# Nanobody variants against a Deferribacterales head decoration protein

A lone tyrosine stands out at this site on the head decoration protein from Deferribacterales: it is the only aromatic residue on a surface rich in alanine and small polar side chains. All structures and binding outcomes here are computed predictions, not measurements.

Target sequence: MATVNGIIGHQTVTDKSVIDDRHPAVIRFKQFKADNGTIPAGEIVALDANGYVVSYDPASAATEATPVGVCIMDTDTSKDTIGNVVVHGTVIGKNLLTNGTASKPEETAALEANTLIWSF

Starting nanobody: EVQLVESGGGLVQPGRSLTLSCAASGFTVSNYPMGWYRQAPGKQRELVAAIRDDKVDYADSVKGRFTISRDNAKNSIYLQMNSLRPEDTALYYCARILPVGGDFELVWGQGTQVTVSS

Predicted structure:
């Protein structure tokens, strides 16, 4: 869906919307780990030990196991390493991803437990 | 004061073994995720192994060769490194991981150098 559609200058962030209207999002620019693939809109994210944004990994024993936010727009880390991350507010739960696939309830719960983000 | 002191690094030949130790003071190691990280020249610091409760996690490049362990009585963690390769050459750091509201804090040791060379 996503894309785009540069024909008329229309942004085609796909039909996927990350932000839920119940609470305005607090969004921060964050540095993403370079050359780490494309982080899709809706991906639950964490930080590596260097403070760079990576995908949340529930299997990790390290920093990557702690959600810090939700990526808002597809971020191709081979091109751009600065991206927007929701750190507070409400998000659309059905659109949340973990490693590119629909997030499981326990992964959504981990997001809610570790951040000021609630999913609906 | 929270402190981590690494030891056990050195110069070794490929195929040999080393054990790294990390002694902690000012906190109890079993209460926190703990990890070993390494930084090779010209590269960013990377996770080698981490331990949290019953869970251990390893970088793909070291699985089957390295083992992280914890000794709660000595308030220490260890990294057993077997079948060492030249690409394992790096400064190895012990770290305590503390998640804090949308971020984390790391406490690092000073690092211990491991050099694998013929």
């Amino acid at each position: 869906m996503a894309t785009v559609n540069g024909i008329i200058g229309h942004q085609t962030v796909t039909d996927k919307s990350v932000i839920d209207d119940r609470h305005p999002a607090v969004i921060r620019f964050k540095q993403f780990k370079a050359d780490n693939g494309t982080i899709p809109a809706g991906e639950i994210v964490a930080l590596d030990a260097n403070g760079y944004v990576v995908s949340y990994d529930p299997a990790s024993a390290a920093t990557e196991a702690t959600p810090v936010g939700v990526c808002i727009m597809d971020t191709d880390t081979s091109k751009d390493t600065i991206g927007n991350v929701v750190v507070h507010g409400t998000v659309i739960g059905k659109n949340l991803l973990t490693n590119g696939t629909a997030s499981k309830p326990e992964e959504t719960a981990a997001l809610e437990a570790n951040t000021l983000i609630w999913s609906f | 004061e929270v402190q981590l002191v690494e030891s056990g690094g050195g110069l070794v030949q490929p195929g040999r073994s080393l054990t790294l130790s990390c002694a902690a003071s000012g906190f109890t190691v079993s209460n926190y995720p703990m990890g070993w990280y390494r930084q090779a020249p010209g590269k960013q610091r990377e996770l080698v192994a981490a331990i949290r409760d019953d869970k251990v996690d390893y970088a793909d490049s070291v699985k089957g060769r390295f083992t992280i362990s914890r000794d709660n009585a000595k308030n220490s963690i260890y990294l057993q490194m077997n079948s060492l390769r030249p690409e394992d050459t790096a400064l190895y750091y012990c770290a305590r991981i503390l998640p804090v509201g949308g971020d984390f804090e790391l406490v690092w040791g000073q690092g211990t150098q491991v050099t694998v060379s013929s």

The binder's framework meets that tyrosine, target Y52, through a hydrogen bond from Q44. CDR2 lies along the target loop from P58 to A62, while CDR3 covers target L47 to A49 and reaches T63 and T66. Each variant is built on and compared with the template, meaning the best design so far.

## Variant 1: F104Y

F104Y, placed in the template, shifts predicted binding very unfavorably. In CDR3, F104 rests against target L47, D48, A49 and T63. Tyrosine adds only a hydroxyl, yet this variant has no reliable pose, so contacts cannot explain the loss.

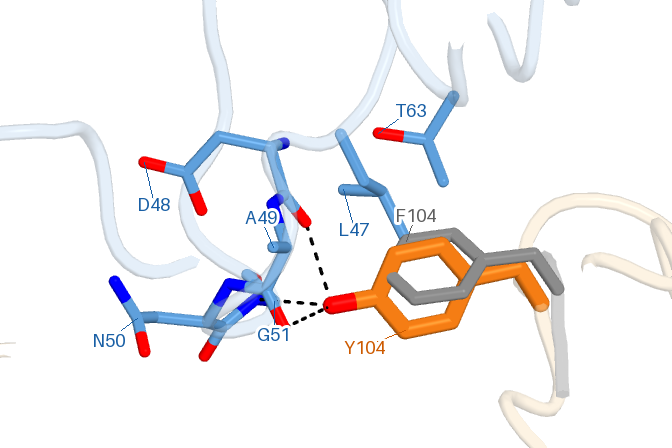
F104Y is shown with the old side chain in gray, the new one in orange and target residues, including L47, D48, A49 and T63, in blue. The close-ups each come from a single predicted structure, whose polar contacts are dashed; the description keeps to bonds found in a majority of the models.

## Variant 2: P99Q/D103Y

Think of P99Q/D103Y as a large downgrade to predicted binding. In the template's CDR3, P99 leans on target T66 and D103 grazes target L47 and V68. The variant cannot be placed confidently; lost proline rigidity or added bulk may disturb the loop.

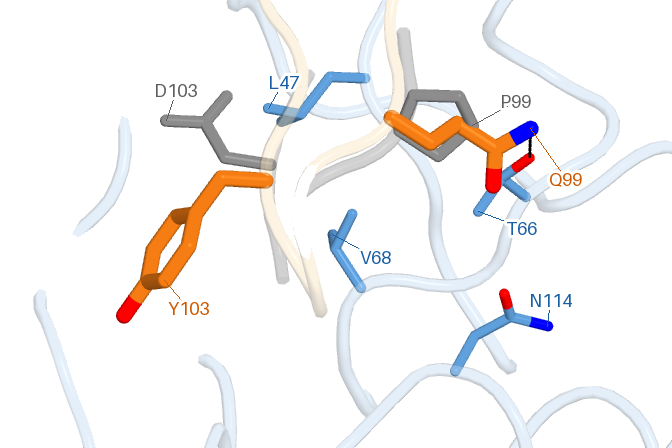
P99Q/D103Y is shown beside target L47, T66, V68 and N114.

## Variant 3: R52S/F104K

R52S/F104K is predicted to make the nanobody bind far worse. Binder R52, in CDR2, ordinarily touches target A61, and F104 covers a largely nonpolar patch. No dependable pose emerges. A charged lysine plausibly suits that patch poorly, though shortening R52 may also contribute.

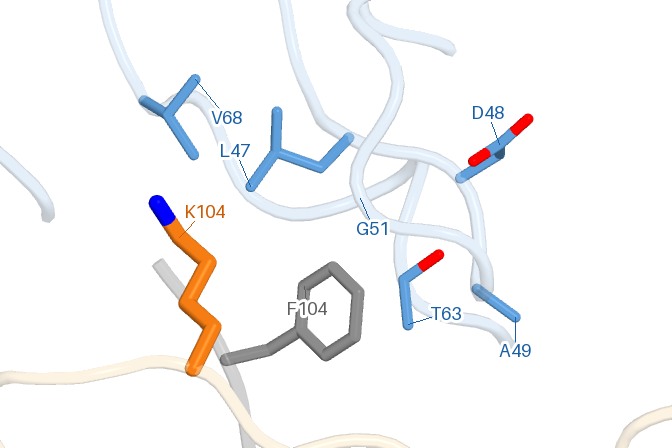
F104K is laid onto the template's pose near target L47, A49 and T63.

## Variant 4: D57Y/I97V

Given D57Y/I97V, the expected binding is greatly diminished. In CDR2, D57 hydrogen-bonds to target S60 and the A61 backbone; in CDR3, I97 contacts target A62 and T63. The new pose is uncertain, but tyrosine may crowd the target loop while valine reduces nonpolar contact.

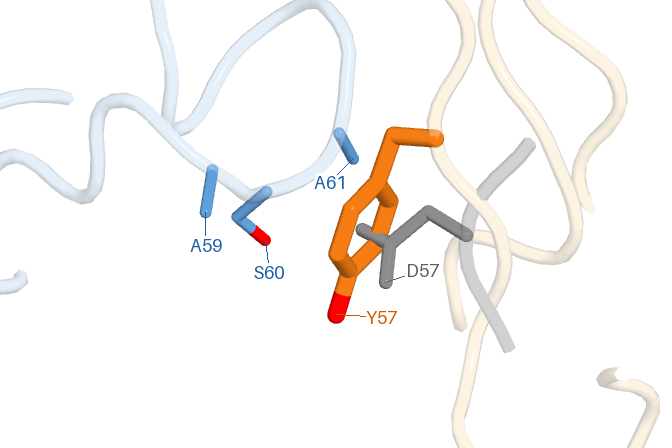
D57Y is shown beside target A59, S60 and A61.

## Variant 5: I97S

With I97S, predicted affinity is diminished versus the template. The pose is unresolved, but this single mutation suggests that small, polar serine cannot replace isoleucine's hydrocarbon against target A62 and T63.

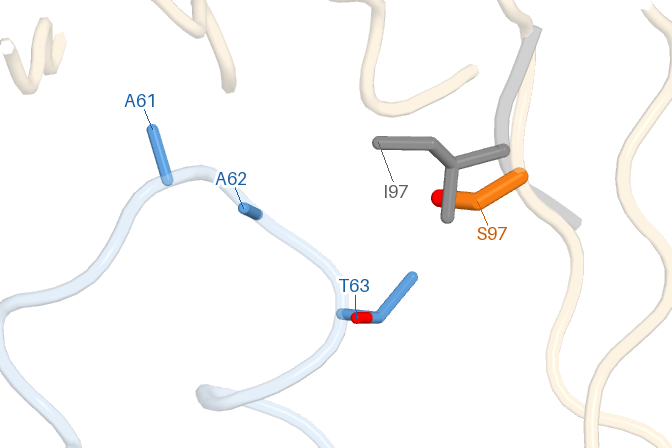
I97S is shown with target A61, A62 and T63.

## Variant 6: K55R/I97V

Placing K55R/I97V in the template shifts modelled binding sharply for the worse. In CDR2, K55 hydrogen-bonds to the target's P58 backbone and lies against A59 and A61. Both mutations are conservative, yet no convincing pose remains. I97V is again suspect, but it is not isolated.

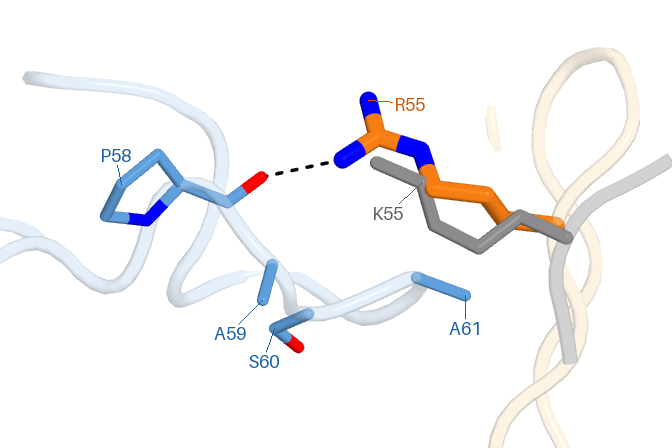
K55R is shown along target P58 to A61.

## Variant 7: A50L/R52V

Think of A50L/R52V as a severe downgrade to expected binding. In CDR2, A50 sits against target A61 and A62, and R52 also meets A61. Without a trustworthy pose, we can only infer that leucine is too large, valine too short, or both.

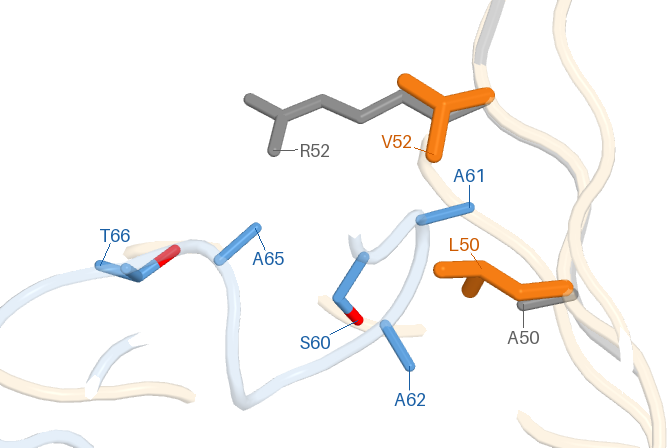
A50L/R52V is laid onto the template's pose near target S60, A61 and A62.

## Variant 8: V100L/D103G

V100L/D103G is predicted to make the nanobody bind better. Neither valine nor leucine at CDR3 position 100 holds a steady target contact. Binder G103 brushes target L47 and V68, as aspartate does, and now T66 too.

These faint contacts explain little. Removing a charge near nonpolar residues, or letting the loop bend differently, may help. Both mutations enter the template.

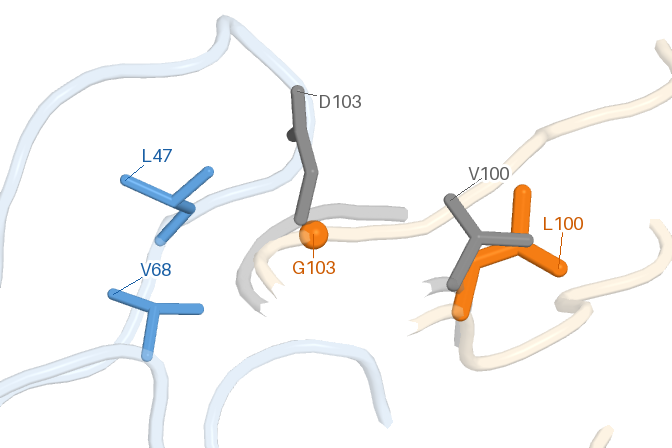
V100L/D103G is shown with target L47 and V68.

## Variant 9: G102L/F104E

Given G102L/F104E, we expect much weaker binding. In CDR3, G102 skims target L47, V68 and N114. The variant has no reliable placement: leucine may restrict the turn, while glutamate would replace an aromatic ring with negative charge near target D48.

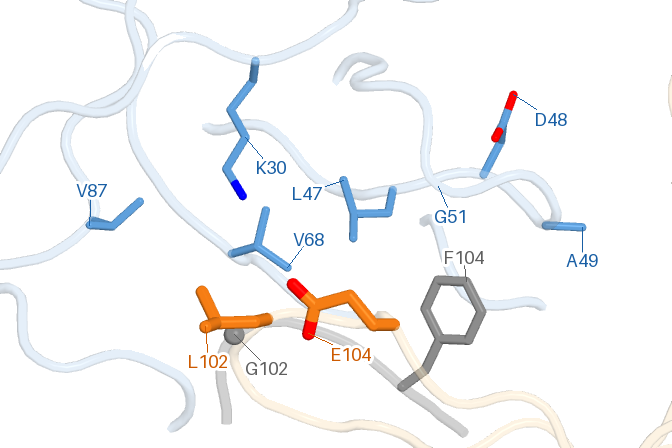
G102L/F104E is shown with target residues including L47, D48, A49 and V68.

## Variant 10: P99S/F104W

With P99S/F104W, predicted affinity falls far below the template's. Binder S99 hydrogen-bonds to target T66, and W104 keeps the ring's contacts while bonding to the backbone of target L47 and D48.

Elsewhere, however, binder K55 loses its packing and D57 its hydrogen bond to target A61, and binder I97 leaves target T63. New local bonds apparently come at the expense of the wider fit.

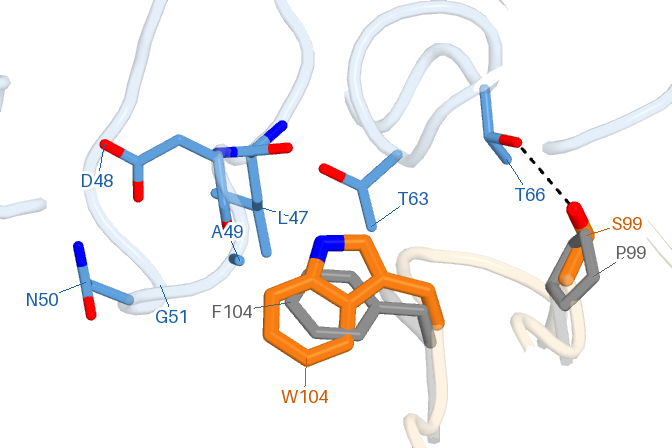
P99S/F104W is shown with target L47, D48, T63 and T66.

## Variant 11: G101R

G101R, placed in the template, shifts predicted binding favorably. Glycine at this CDR3 position scarcely reaches target N114, whereas arginine lies against target L116. The long side chain probably helps by extending the interface, since no salt bridge appears. G101R is carried forward.

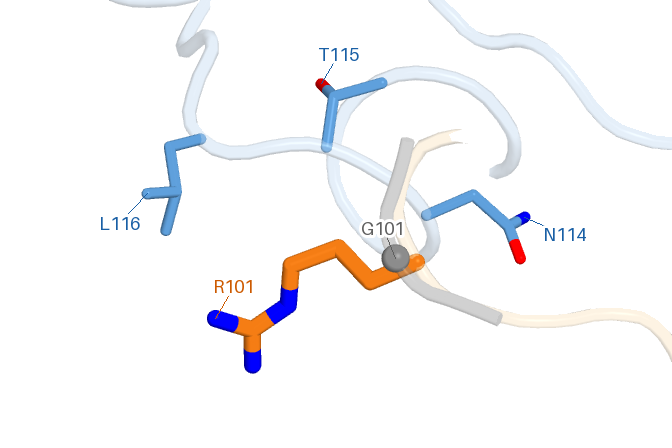
G101R is shown beside target N114, T115 and L116.

## Variant 12: P99A/F104Y

Think of P99A/F104Y as roughly neutral for predicted binding. Binder A99 still contacts target T66. Y104 keeps the ring's packing and adds hydrogen bonds to the backbone of target D48, A49 and G51. Binder R52 gains a bond to the target's S60 backbone, while I97 loses target T63.

Gains and losses may cancel, and the template stays. The contrast with variant 1 suggests that tyrosine's effect depends on the surrounding loop.

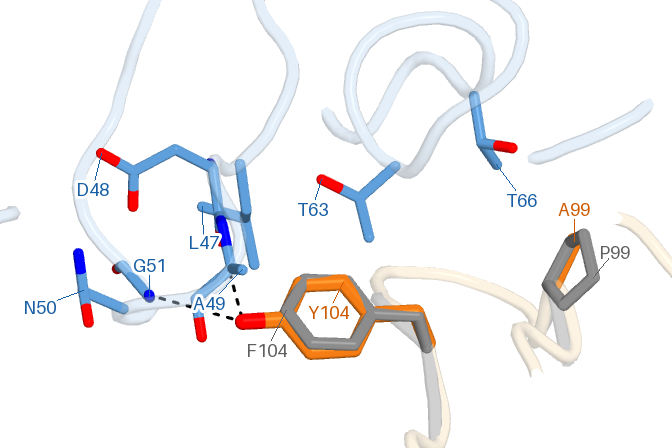
P99A/F104Y is shown with target D48, A49, G51 and T66.

## Variant 13: R52Y/D57L

R52Y/D57L is predicted to make the nanobody bind much worse. Both original CDR2 residues contact target A61. The new pose is uncertain, but leucine's side chain cannot make aspartate's hydrogen bonds, and a rigid ring may fit less readily than flexible arginine.

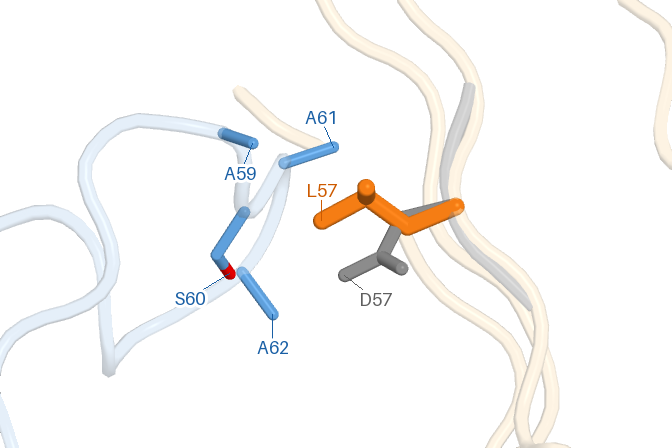
D57L is laid onto the template's pose beside target A59 to A62.

## Variant 14: K55R

Given K55R, expected binding is essentially unaltered. Arginine rests on target A59, giving up lysine's bond to the P58 backbone and its contact with A61. That bond therefore seems dispensable, which points toward I97V in variant 6, although the backgrounds differ. The template keeps lysine.

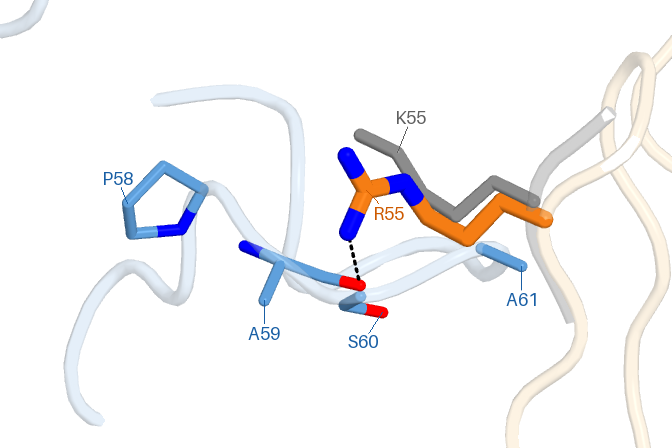
K55R is shown with target P58, A59, S60 and A61.

## Variant 15: K55F/D57K

With K55F/D57K, computed affinity drops steeply against the template. Binder F55 contacts target A59 and K57 forms a salt bridge with target E64, but the original bonds from these positions to target P58, S60 and A61 disappear.

Binder R52 gains bonds to the target backbone at P58 and S60, while I97 and L106 lose target T63 and A49, respectively. The new interactions seem unable to repay these losses.

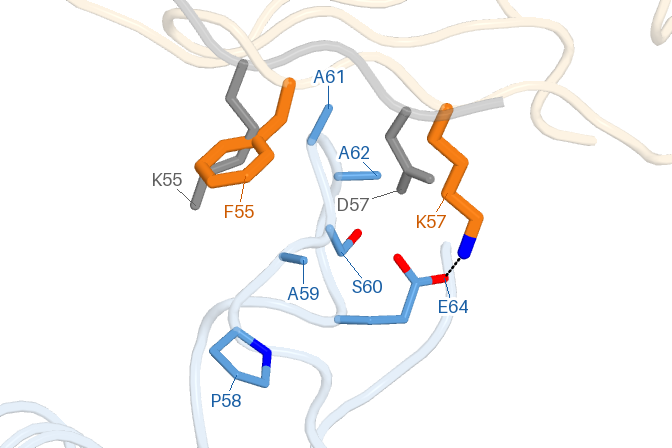
K55F/D57K is shown with target P58 to A62 and E64.

## Variant 16: P33W

Placing P33W in the template shifts predicted binding very unfavorably. In CDR1, P33 only grazes target A61. No credible pose results; tryptophan may be too bulky here, or the loop may need proline's constraint.

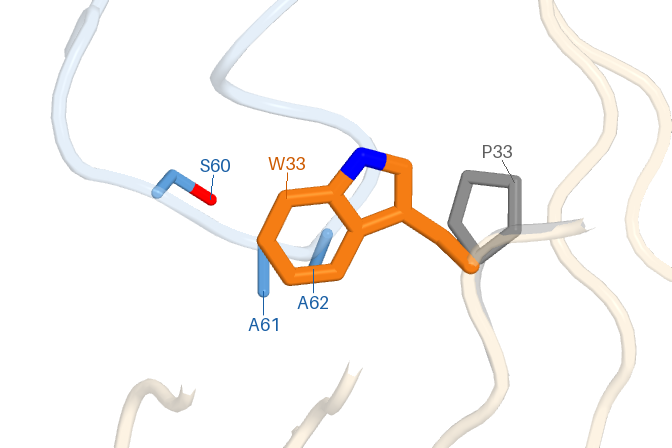
P33W is laid onto the template's pose near target S60, A61 and A62.

## Variant 17: D57S/F104Y

Think of D57S/F104Y as an upgrade to predicted binding. Binder S57 keeps the hydrogen bond to the target's A61 backbone and rests against S60 instead of bonding to it. Y104 again combines ring packing with bonds to the backbone of target D48, A49 and G51, this time with no contact lost elsewhere.

A compact polar residue at 57 may complement the tyrosine, but neither mutation can take sole credit. Both enter the template.

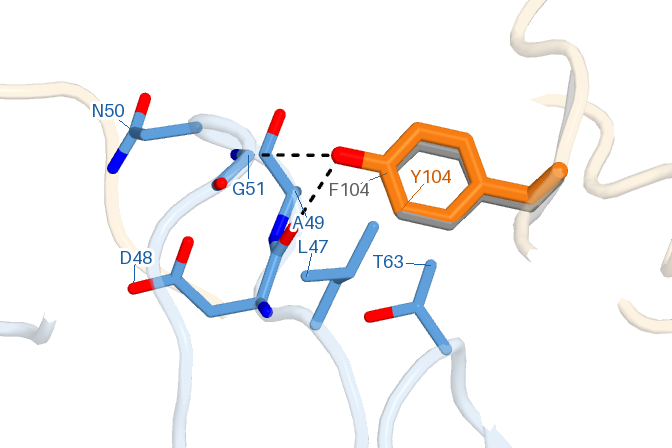
F104Y is shown beside target L47 to G51 and T63.

## Variant 18: P99T/G103L

P99T/G103L is predicted to make the nanobody bind far worse. Binder T99 presses on target T66, which proline only brushes in this template. However, L103 loses glycine's light contacts with target L47, T66 and V68, and Y104 stops packing against target D48. Replacing both proline and glycine may reshape CDR3.

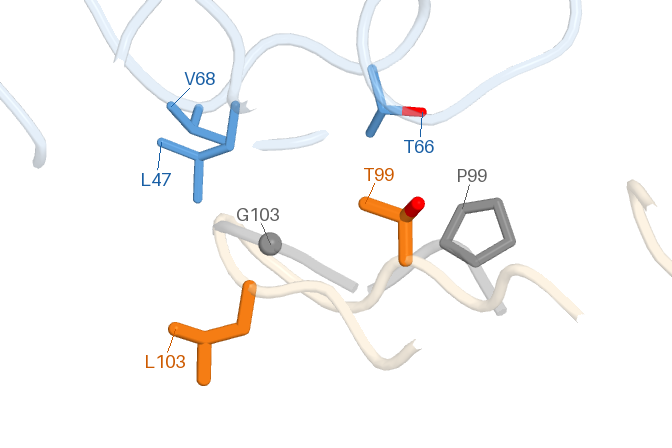
P99T/G103L is shown with target L47, T66 and V68.

## The resulting design: D57S/V100L/G101R/D103G/F104Y

Variant 17 is the best overall. It is predicted to bind far better than the start, with moderate confidence in the modelled interface. In this complex, binder R101 contacts target N114 and bonds to the A113 backbone, while binder G102 makes a backbone-to-backbone hydrogen bond with N114.

Final sequence: EVQLVESGGGLVQPGRSLTLSCAASGFTVSNYPMGWYRQAPGKQRELVAAIRDDKVSYADSVKGRFTISRDNAKNSIYLQMNSLRPEDTALYYCARILPLRGGYELVWGQGTQVTVSS

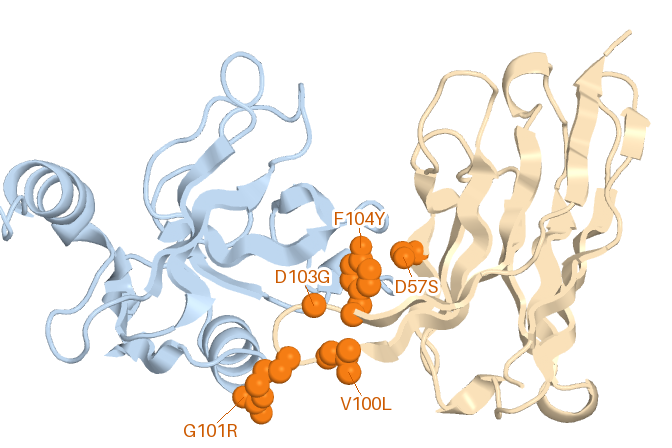
The final complex shows the target in pale blue, the binder in pale orange and the mutated side chains as orange spheres.

## What this target wants from a binder

The predictions favor close packing combined with hydrogen bonds to the target's backbone. Binder Y37, L106 and W108 gather around target A49, while Q44 and R45 hold target Y52 and N50. In CDR3, the preferred residues are isoleucine at 97, a far-reaching arginine at 101, and phenylalanine or, in a suitable background, tyrosine at 104. L100 with G103 is favored as a pair. In CDR2, the predictions favor keeping small A50 and long R52, with lysine or arginine at 55 and a short hydrogen-bonding residue at 57.

They disfavor serine at binder position 97 and tryptophan at 33. On the weaker evidence of paired mutations, they also disfavor bulk at 50, 57, 102 or 103, valine at 97, and charge or tryptophan at 104. Added contacts appear most useful when both CDR2 and CDR3 keep their fit.